User: A lysine on one of my target's strands seems central to the site, meeting the binder through its backbone, its carbon chain and its charged tip. The target is a putative ATP-dependent zinc protease domain-containing protein from Pseudomonadaceae, and the design is a 72-residue minibinder.

Target sequence: MSLKLLTLFSGLVLLSLTAGANERTVYGLSETALIKDLELEVPAKLDTGAVTSSLSAQNVEMFKRDGQDWVRFELAVEGAQEGKTLVKPVVRVSQIKRRADDIPDEDSKTYTVRPVIEMAVCMGDSLQHIEVNLADRTGFEYPFLMGATALREFNALVAPDLSYQAGSPNCA

Starting binder: MDEYYVYTLEDEDGHAAPLPLAVVYPDGTIDLYDEDGERMARGILASADADALRYRDDDGFLIEAAADVRRV

Computed backbone of the complex, before any changes:
Amino acid sequence: MSLKLLTLFSGLVLLSLTAGANERTVYGLSETALIKDLELEVPAKLDTGAVTSSLSAQNVEMFKRDGQDWVRFELAVEGAQEGKTLVKPVVRVSQIKRRADDIPDEDSKTYTVRPVIEMAVCMGDSLQHIEVNLADRTGFEYPFLMGATALREFNALVAPDLSYQAGSPNCA
Amino acid sequence: MDEYYVYTLEDEDGHAAPLPLAVVYPDGTIDLYDEDGERMARGILASADADALRYRDDDGFLIEAAADVRRV
Repeated sequence: MSLKLLTLFSGLVLLSLTAGANERTVYGLSETALIKDLELEVPAKLDTGAVTSSLSAQNVEMFKRDGQDWVRFELAVEGAQEGKTLVKPVVRVSQIKRRADDIPDEDSKTYTVRPVIEMAVCMGDSLQHIEVNLADRTGFEYPFLMGATALREFNALVAPDLSYQAGSPNCA
Repeated sequence: MDEYYVYTLEDEDGHAAPLPLAVVYPDGTIDLYDEDGERMARGILASADADALRYRDDDGFLIEAAADVRRV
């Protein structure tokens, strides 16, 4: 009398335990960024210590149109069309603390403002819509600074010993 | 009654710079102070949340002080 127990196949517990983890992309301290709507490639500094991205511009003037905030500016970037005024809607205006050694005369504020626009930016094969403030960066090595908020959109890790790791922008 | 905030601006390099005081008055005006206790800006409060203090300046532009807003 031998009762062979039916091996109950415990129902396959195939609950996927993978959280939707995003794969990180490794970038260098410098990368080539394509500003899509301007068809302009610029060298970018990837700065994890900065918050908001910044693009070099001059003659930056805010104005109101149809109850909305707008900005006109010229790109201060090598390869940009000289004298061309761009006009963009302002997403927000950021208040910026001035450097102590940059405070002008007695009637000047200890802060400034930078208009923030949205831009479509391609780096490597990744296209992201990011917020970018406008400031005169002609005194800096890089005309475009990519800050932490943009780097999060790119799922970026920044390797300090690499540069131009992503190659030429290619966002089909 | 007056409402008091600590808040953070970005500096010209994009780095966070904490500032000690913003005051919102019952009439909806806001004063922002620098670290020396001098009034840096004045306007009309538009909104306050953990991400930003937003106010309108004298020209009606919506100005946003960045990040780490905390009511005290």

Expert: That lysine is the target's Lys97. All structures and binding effects here are computed, and none are measured. Substitutions are always in the binder, and each variant is compared with the baseline, the best design so far.

User: What does Gly14Ala do?

Expert: It brings a large predicted loss. Gly14, on a binder strand, forms a backbone hydrogen bond with the target's Val51, and with alanine the model cannot place the binder reliably. This close approach may leave no room for a methyl group, or need a backbone shape that glycine adopts more easily.

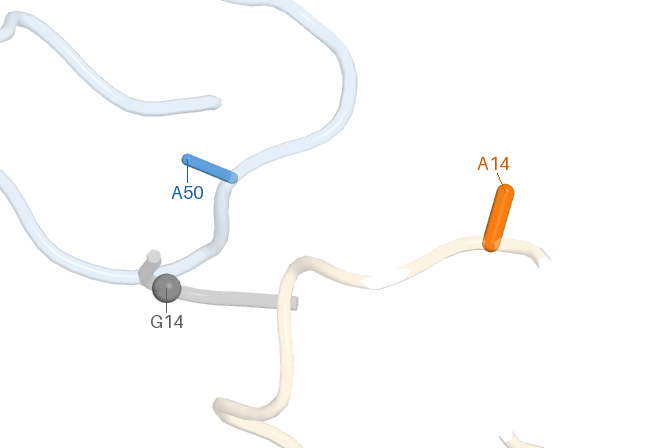
Gly14Ala overlaid on the baseline pose near Ala50, with the old side chain gray, the new one orange and the target blue. Here and below, any dashes link polar atoms that lie close in one sampled model; some don't hold up in repeat predictions, and the text doesn't count them.

User: How about Glu12Lys with Leu62Ala?

Expert: The pair is expected to be a much weaker binder. Glu12, in a loop, lies against the target's Ile96, Arg98 and Arg99, while Leu62 only grazes the target. No dependable complex emerges. Lysine could be repelled by those arginines, but the effect of shrinking Leu62 cannot be separated out.

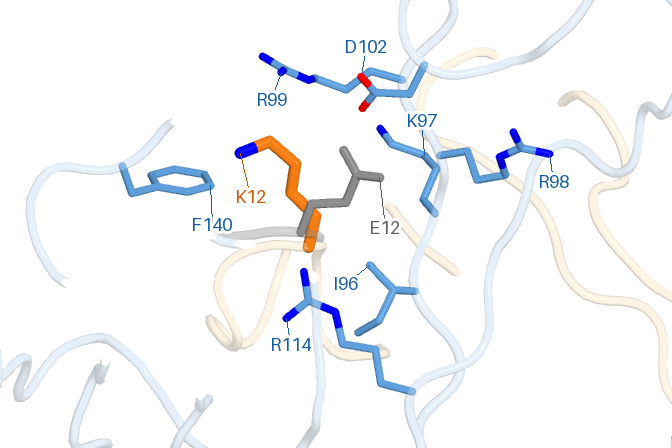
Glu12Lys among the target's Ile96, Lys97, Arg98, Arg99 and Asp102.

User: And Asp59Thr with Glu64Leu?

Expert: Together they are predicted to impair binding severely, leaving the pose uncertain. Asp59 is peripheral, but Glu64 pairs its strand backbone with the target's Val93 and Gln95 and forms a salt bridge with Arg92. Leucine cannot make that bridge, which may contribute.

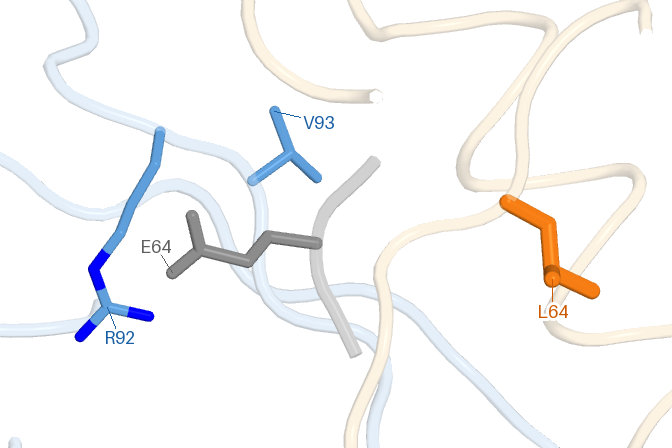
Glu64Leu overlaid on the baseline pose beside the target's Arg92 and Val93.

User: What comes of Glu10Asp and Asp11Gln?

Expert: This variant is far less likely to bind, by the model, and has no clear pose. Glu10 rests on the target's Val51, hydrogen-bonds to Thr52 and pairs backbones with Lys97, whereas Asp11 makes little contact. Aspartate keeps the charge but may be too short to reach Thr52.

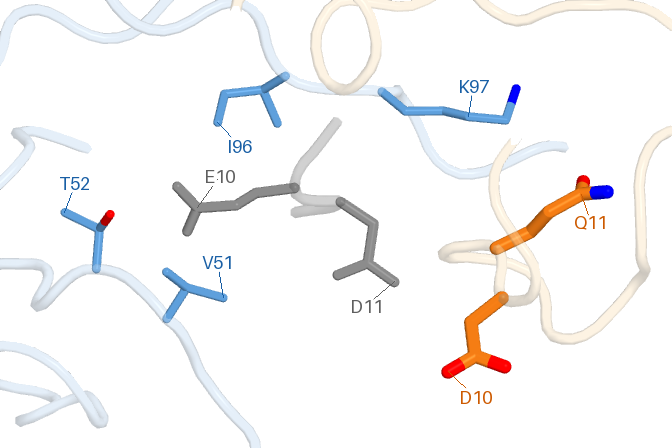
Glu10Asp and Asp11Gln overlaid on the baseline pose near the target's Val51, Thr52, Ile96 and Lys97.

User: What about Leu9Tyr with Gly14Asp?

Expert: The predicted loss is large, and the binder's position becomes uncertain. Leu9 sits against the target's Gln95 and Lys97, where tyrosine could be too bulky. Since alanine alone is so costly at position 14, aspartate there might be enough to explain the result.

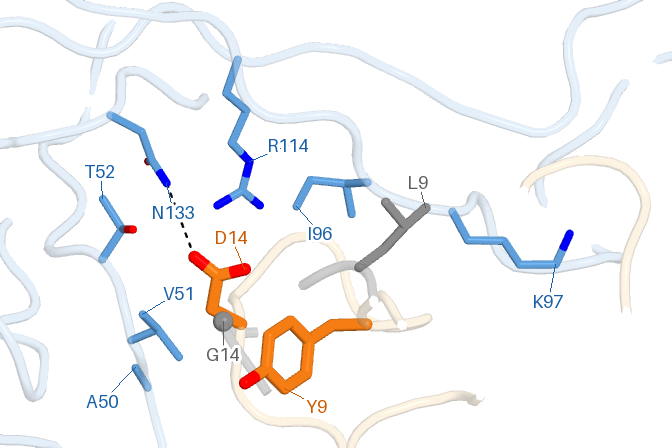
Gly14Asp and Leu9Tyr near the target's Ala50, Val51, Thr52 and Lys97.

User: Does Asp59Tyr alone matter?

Expert: Predicted binding is essentially unchanged, so the baseline stays. Both side chains only brush the target's Lys64 from a binder loop. This tolerance hints that Glu64Leu is the more damaging partner of Asp59Thr, though threonine is untested alone.

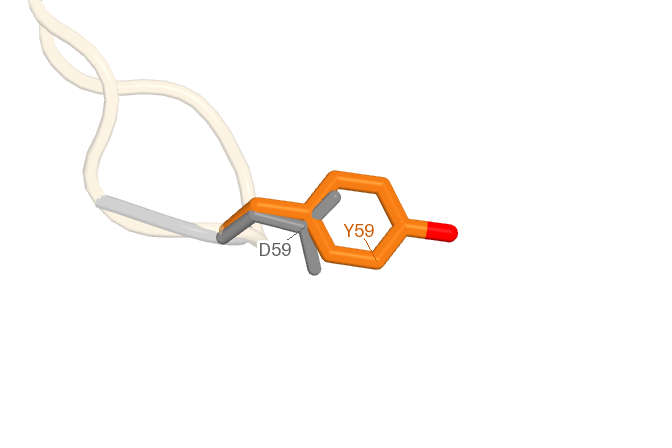
Asp59Tyr, with no target residue close enough to be drawn.

User: How does Glu10Met with Leu19Ile fare?

Expert: It is expected to be a weaker binder. Methionine keeps the contact with the target's Val51 and the backbone bond to Lys97, but loses the hydrogen bonds to Thr52. The binder's Glu12 also slips off Arg99. Neither residue at position 19 steadily touches the target, so the missing polar bonds are the likelier cause.

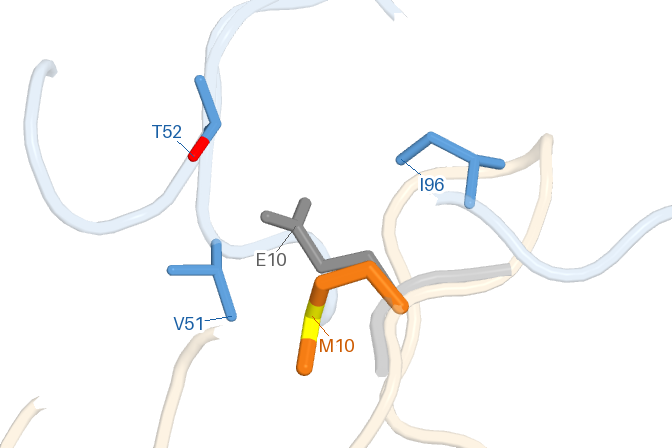
Glu10Met beside the target's Val51, Thr52 and Ile96.

User: And Glu12Asp with Asp34Glu?

Expert: These are predicted to impair binding greatly, and no trustworthy pose results. Both keep their charge, which points toward geometry. A shorter residue 12 may fit poorly along the target's Arg98 and Arg99, or a longer residue 34 may disturb the loop that skims the target's Thr110.

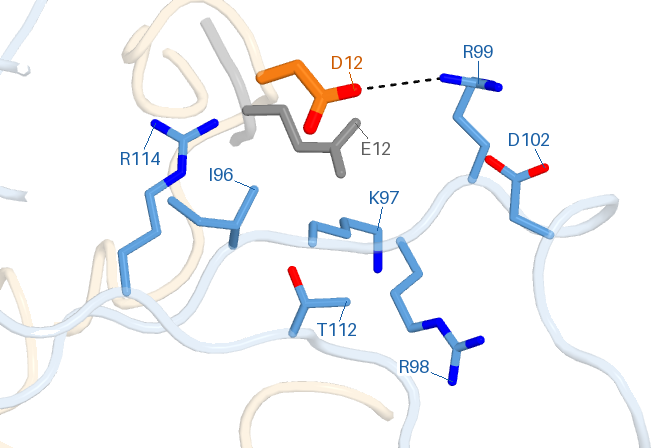
Glu12Asp near the target's Lys97, Arg98, Arg99 and Arg114.

User: What happens with Glu10Leu and Asp34Asn?

Expert: By the model, binding becomes much less likely, and the complex is poorly defined. Leucine lacks the carboxylate that Glu10 offers the target's Thr52, and its branching may fit worse than flexible methionine. Removing the charge at position 34 could also matter.

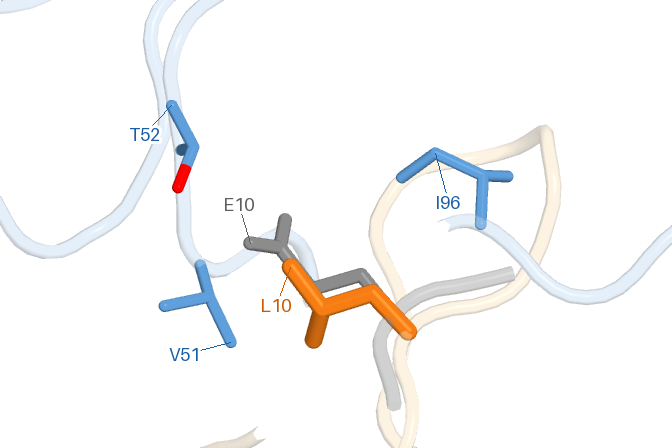
Glu10Leu beside the target's Val51, Thr52 and Ile96.

User: What about Glu12Arg with Ala41Ile?

Expert: This is a steep predicted loss, with no settled pose. Arginine brings positive charge toward the target's Arg98 and Arg99, while isoleucine adds bulk where Ala41 meets the target's Tyr111. Either could be responsible.

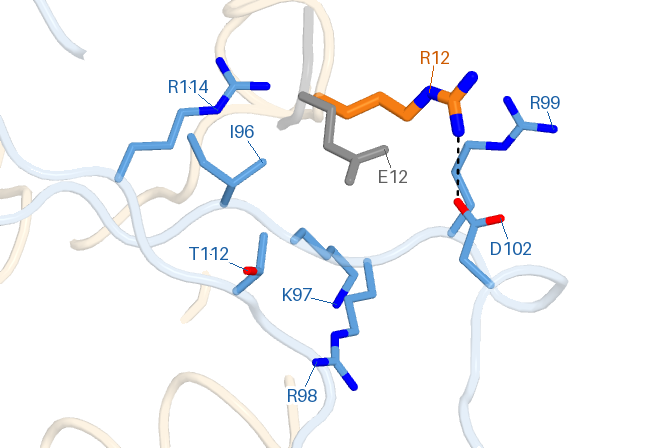
Glu12Arg near the target's Arg98, Arg99, Asp102 and Arg114.

User: How do Leu9Val and Met40Phe fare?

Expert: They give a predicted gain and become part of the baseline. Residue 9 trades the target's Gln95 and Lys97 for Tyr111, while Phe40 keeps methionine's contact with Tyr111 and adds Gln95. The binder's Pro20, Asp34 and Glu35 also engage Tyr111, as Ala41 lets go. A smaller strand residue may make room for the aromatic ring, but neither substitution is tested alone.

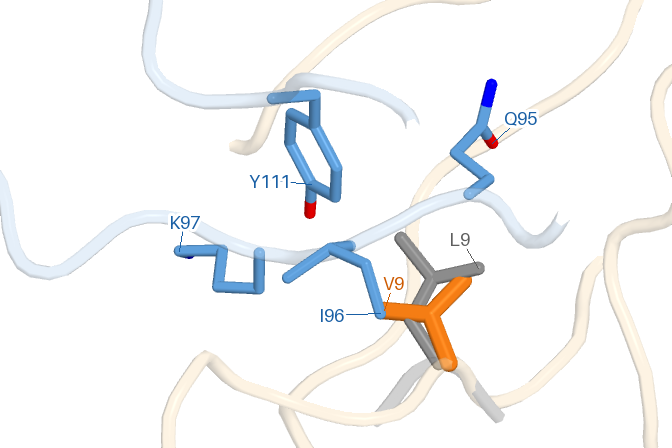
Leu9Val with the target's Gln95, Ile96, Lys97 and Tyr111.

User: From there, what do Asp34Gln and Phe40Gln do?

Expert: The variant is expected to be a far weaker binder. Residue 34 loses its hydrogen bond to the target's Thr110, both positions leave Tyr111, and Gln40 scarcely reaches Gln95. The binder's Glu12 also loses its bonds to Lys97, Arg98 and Arg99. New contacts with the target's Arg92, Val93 and Lys97 do not compensate, suggesting that the cluster around Tyr111 helps seat the binder.

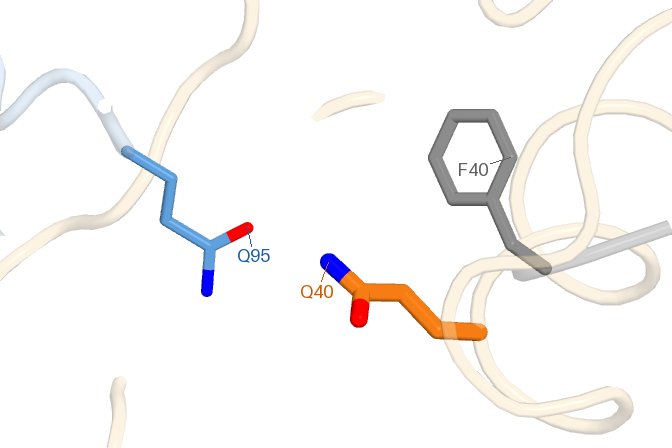
Phe40Gln near the target's Gln95, with the baseline binder overlaid on the variant's pose.

User: And Glu12Arg with Leu32Ile?

Expert: They are predicted to impair binding. Arg12 keeps the backbone bonds to the target's Lys97 and Arg114, gains a salt bridge with Asp102 and touches Phe140. However, it gives up glutamate's salt bridge with Arg98 and hydrogen bond to the Arg99 backbone, and puts like charge near Arg99. Residue 32 only grazes the target's Gln95 either way, so the trade at position 12 looks unfavorable.

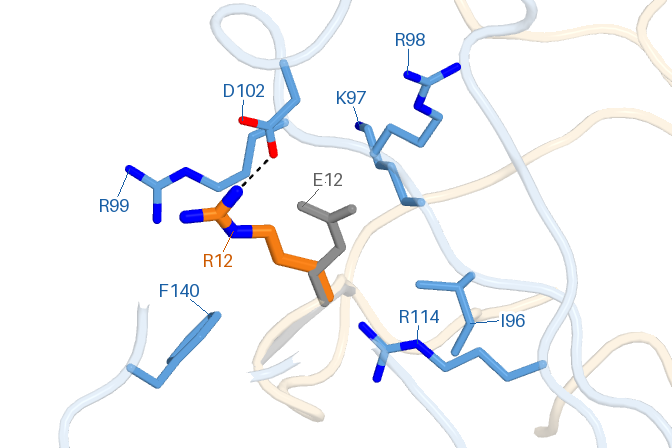
Glu12Arg among the target's Arg98, Arg99, Asp102 and Phe140.

User: What about Phe61Ala with Glu64Tyr?

Expert: The predicted loss is large, and the model finds no reliable arrangement. Phe61 covers the target's Met62, Phe63, Lys64 and Asp69, a surface alanine cannot span. Tyrosine also removes the charge facing the target's Arg92, so both ends of this stretch of binder strand may suffer.

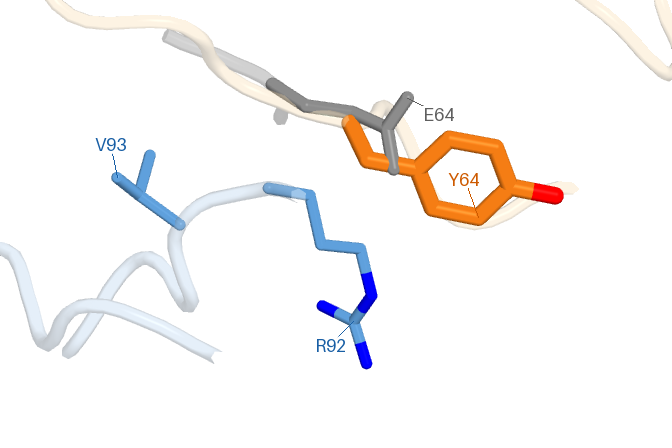
Glu64Tyr beside the target's Arg92 and Val93.

User: How about Val9Ala with Phe61Tyr?

Expert: That design is much less likely to bind, by the model, and its placement is unclear. Alanine may be too small to keep valine's contact with the target's Tyr111, and the added hydroxyl at position 61 may not fit the patch around Met62 and Phe63. Their shares are unknown.

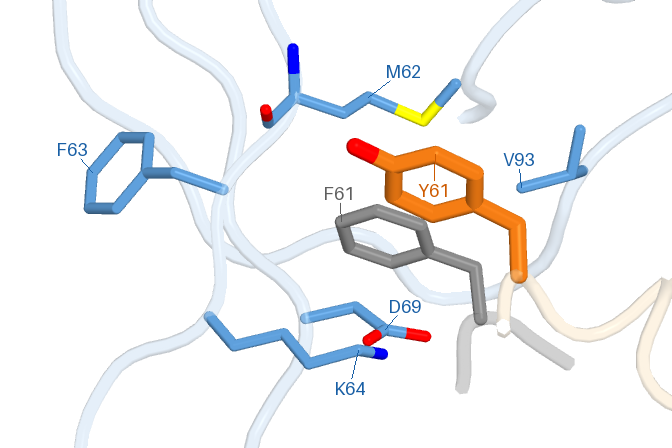
Phe61Tyr with the target's Met62, Phe63, Lys64, Asp69 and Val93.

User: And Leu19Gln with Glu64Thr?

Expert: This pair is predicted to impair binding sharply, with no convincing pose. Leu19 has no lasting target contact, and threonine suits a strand but cannot form a salt bridge with the target's Arg92. Every replacement of Glu64 so far removes its charge, though always alongside another substitution.

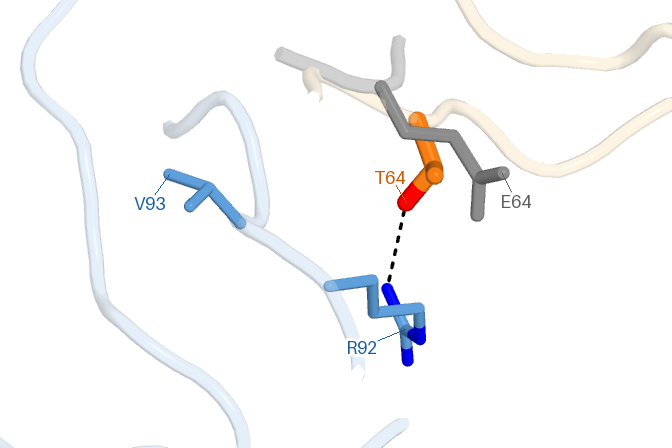
Glu64Thr overlaid on the baseline pose beside the target's Arg92 and Val93.

User: What does Leu19Gly do alone?

Expert: It gives a large predicted gain and joins the baseline. Gly19 itself only brushes the target's Tyr111, but the binder's Pro18 gains a backbone hydrogen bond to Lys97, Val9 meets Lys97 and Tyr7 meets Gln95. Glu12 loses its salt bridge with the target's Arg98. The benefit appears indirect, perhaps because glycine lets the loop settle closer.

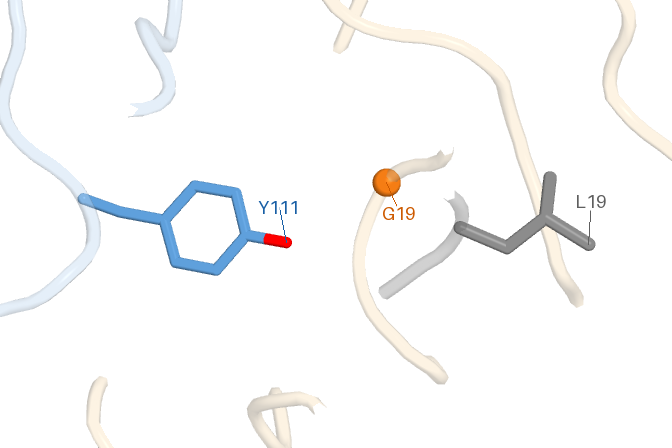
Leu19Gly near the target's Tyr111.

User: What about Gly28Asn with Ala65Met?

Expert: The result is expected to be a stronger binder, so both are kept. Met65 lies against the target's Gln95, which alanine hardly reaches, while position 28 stays out of steady contact. The binder's Ile63, Asp13 and Val72 gain contacts with Gln95, Arg99 and Arg152 respectively, while Tyr7 leaves Gln95 and His15 loses a hydrogen bond to the target's Asp47. Methionine is the more direct explanation, but its effect is not isolated.

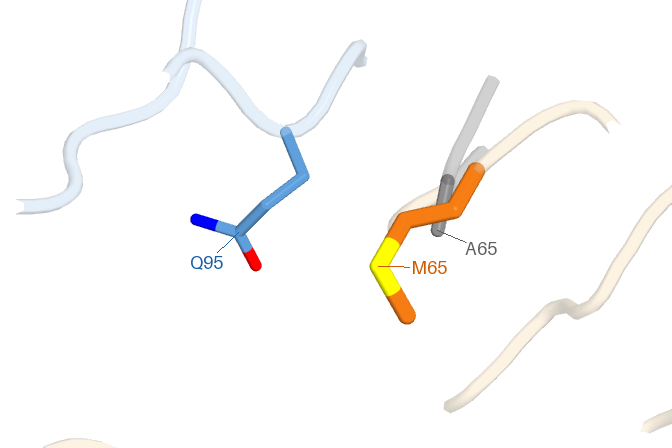
Ala65Met beside the target's Gln95.

User: Which design is best overall?

Expert: The one carrying Leu9Val, Leu19Gly, Gly28Asn, Met40Phe and Ala65Met. It is predicted to bind much more strongly than the start, with a confidently modelled interface.

Final binder: MDEYYVYTVEDEDGHAAPGPLAVVYPDNTIDLYDEDGERFARGILASADADALRYRDDDGFLIEMAADVRRV

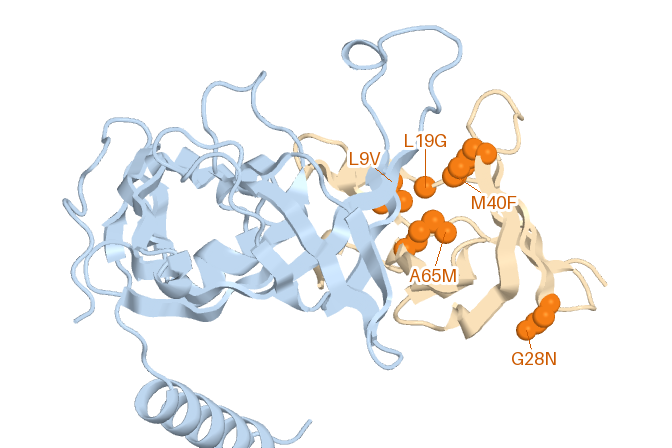
The final complex, with the target pale blue, the binder pale orange and side chains that differ from the start as orange spheres.

User: So what does this target want from a binder?

Expert: The predictions favor backbone pairing with the target's Val51, Val93, Gln95 and Lys97, supported by well-fitted side chains. On the binder, they favor glutamate at 10 to reach Thr52, glutamate at 12 beside Arg98 and Arg99, and glycine at both 14 and 19. Val9, Phe40 and Met65 gather around the target's Gln95, while Phe40, Asp34 and Glu35 hold its Tyr111 and Phe61 covers its Met62 and Phe63. Glu64 also looks worth keeping, although its salt bridge with the target's Arg92 is absent from the final model. Position 59 tolerates tyrosine.

The predictions argue against adding a side chain at 14, shortening either glutamate at 10 or 12, making 10 hydrophobic, making 12 positive, or replacing the phenylalanines with small or polar residues. Only the glycine preferences and the tolerance at 59 rest on single substitutions, and the rest is inferred from pairs and contacts.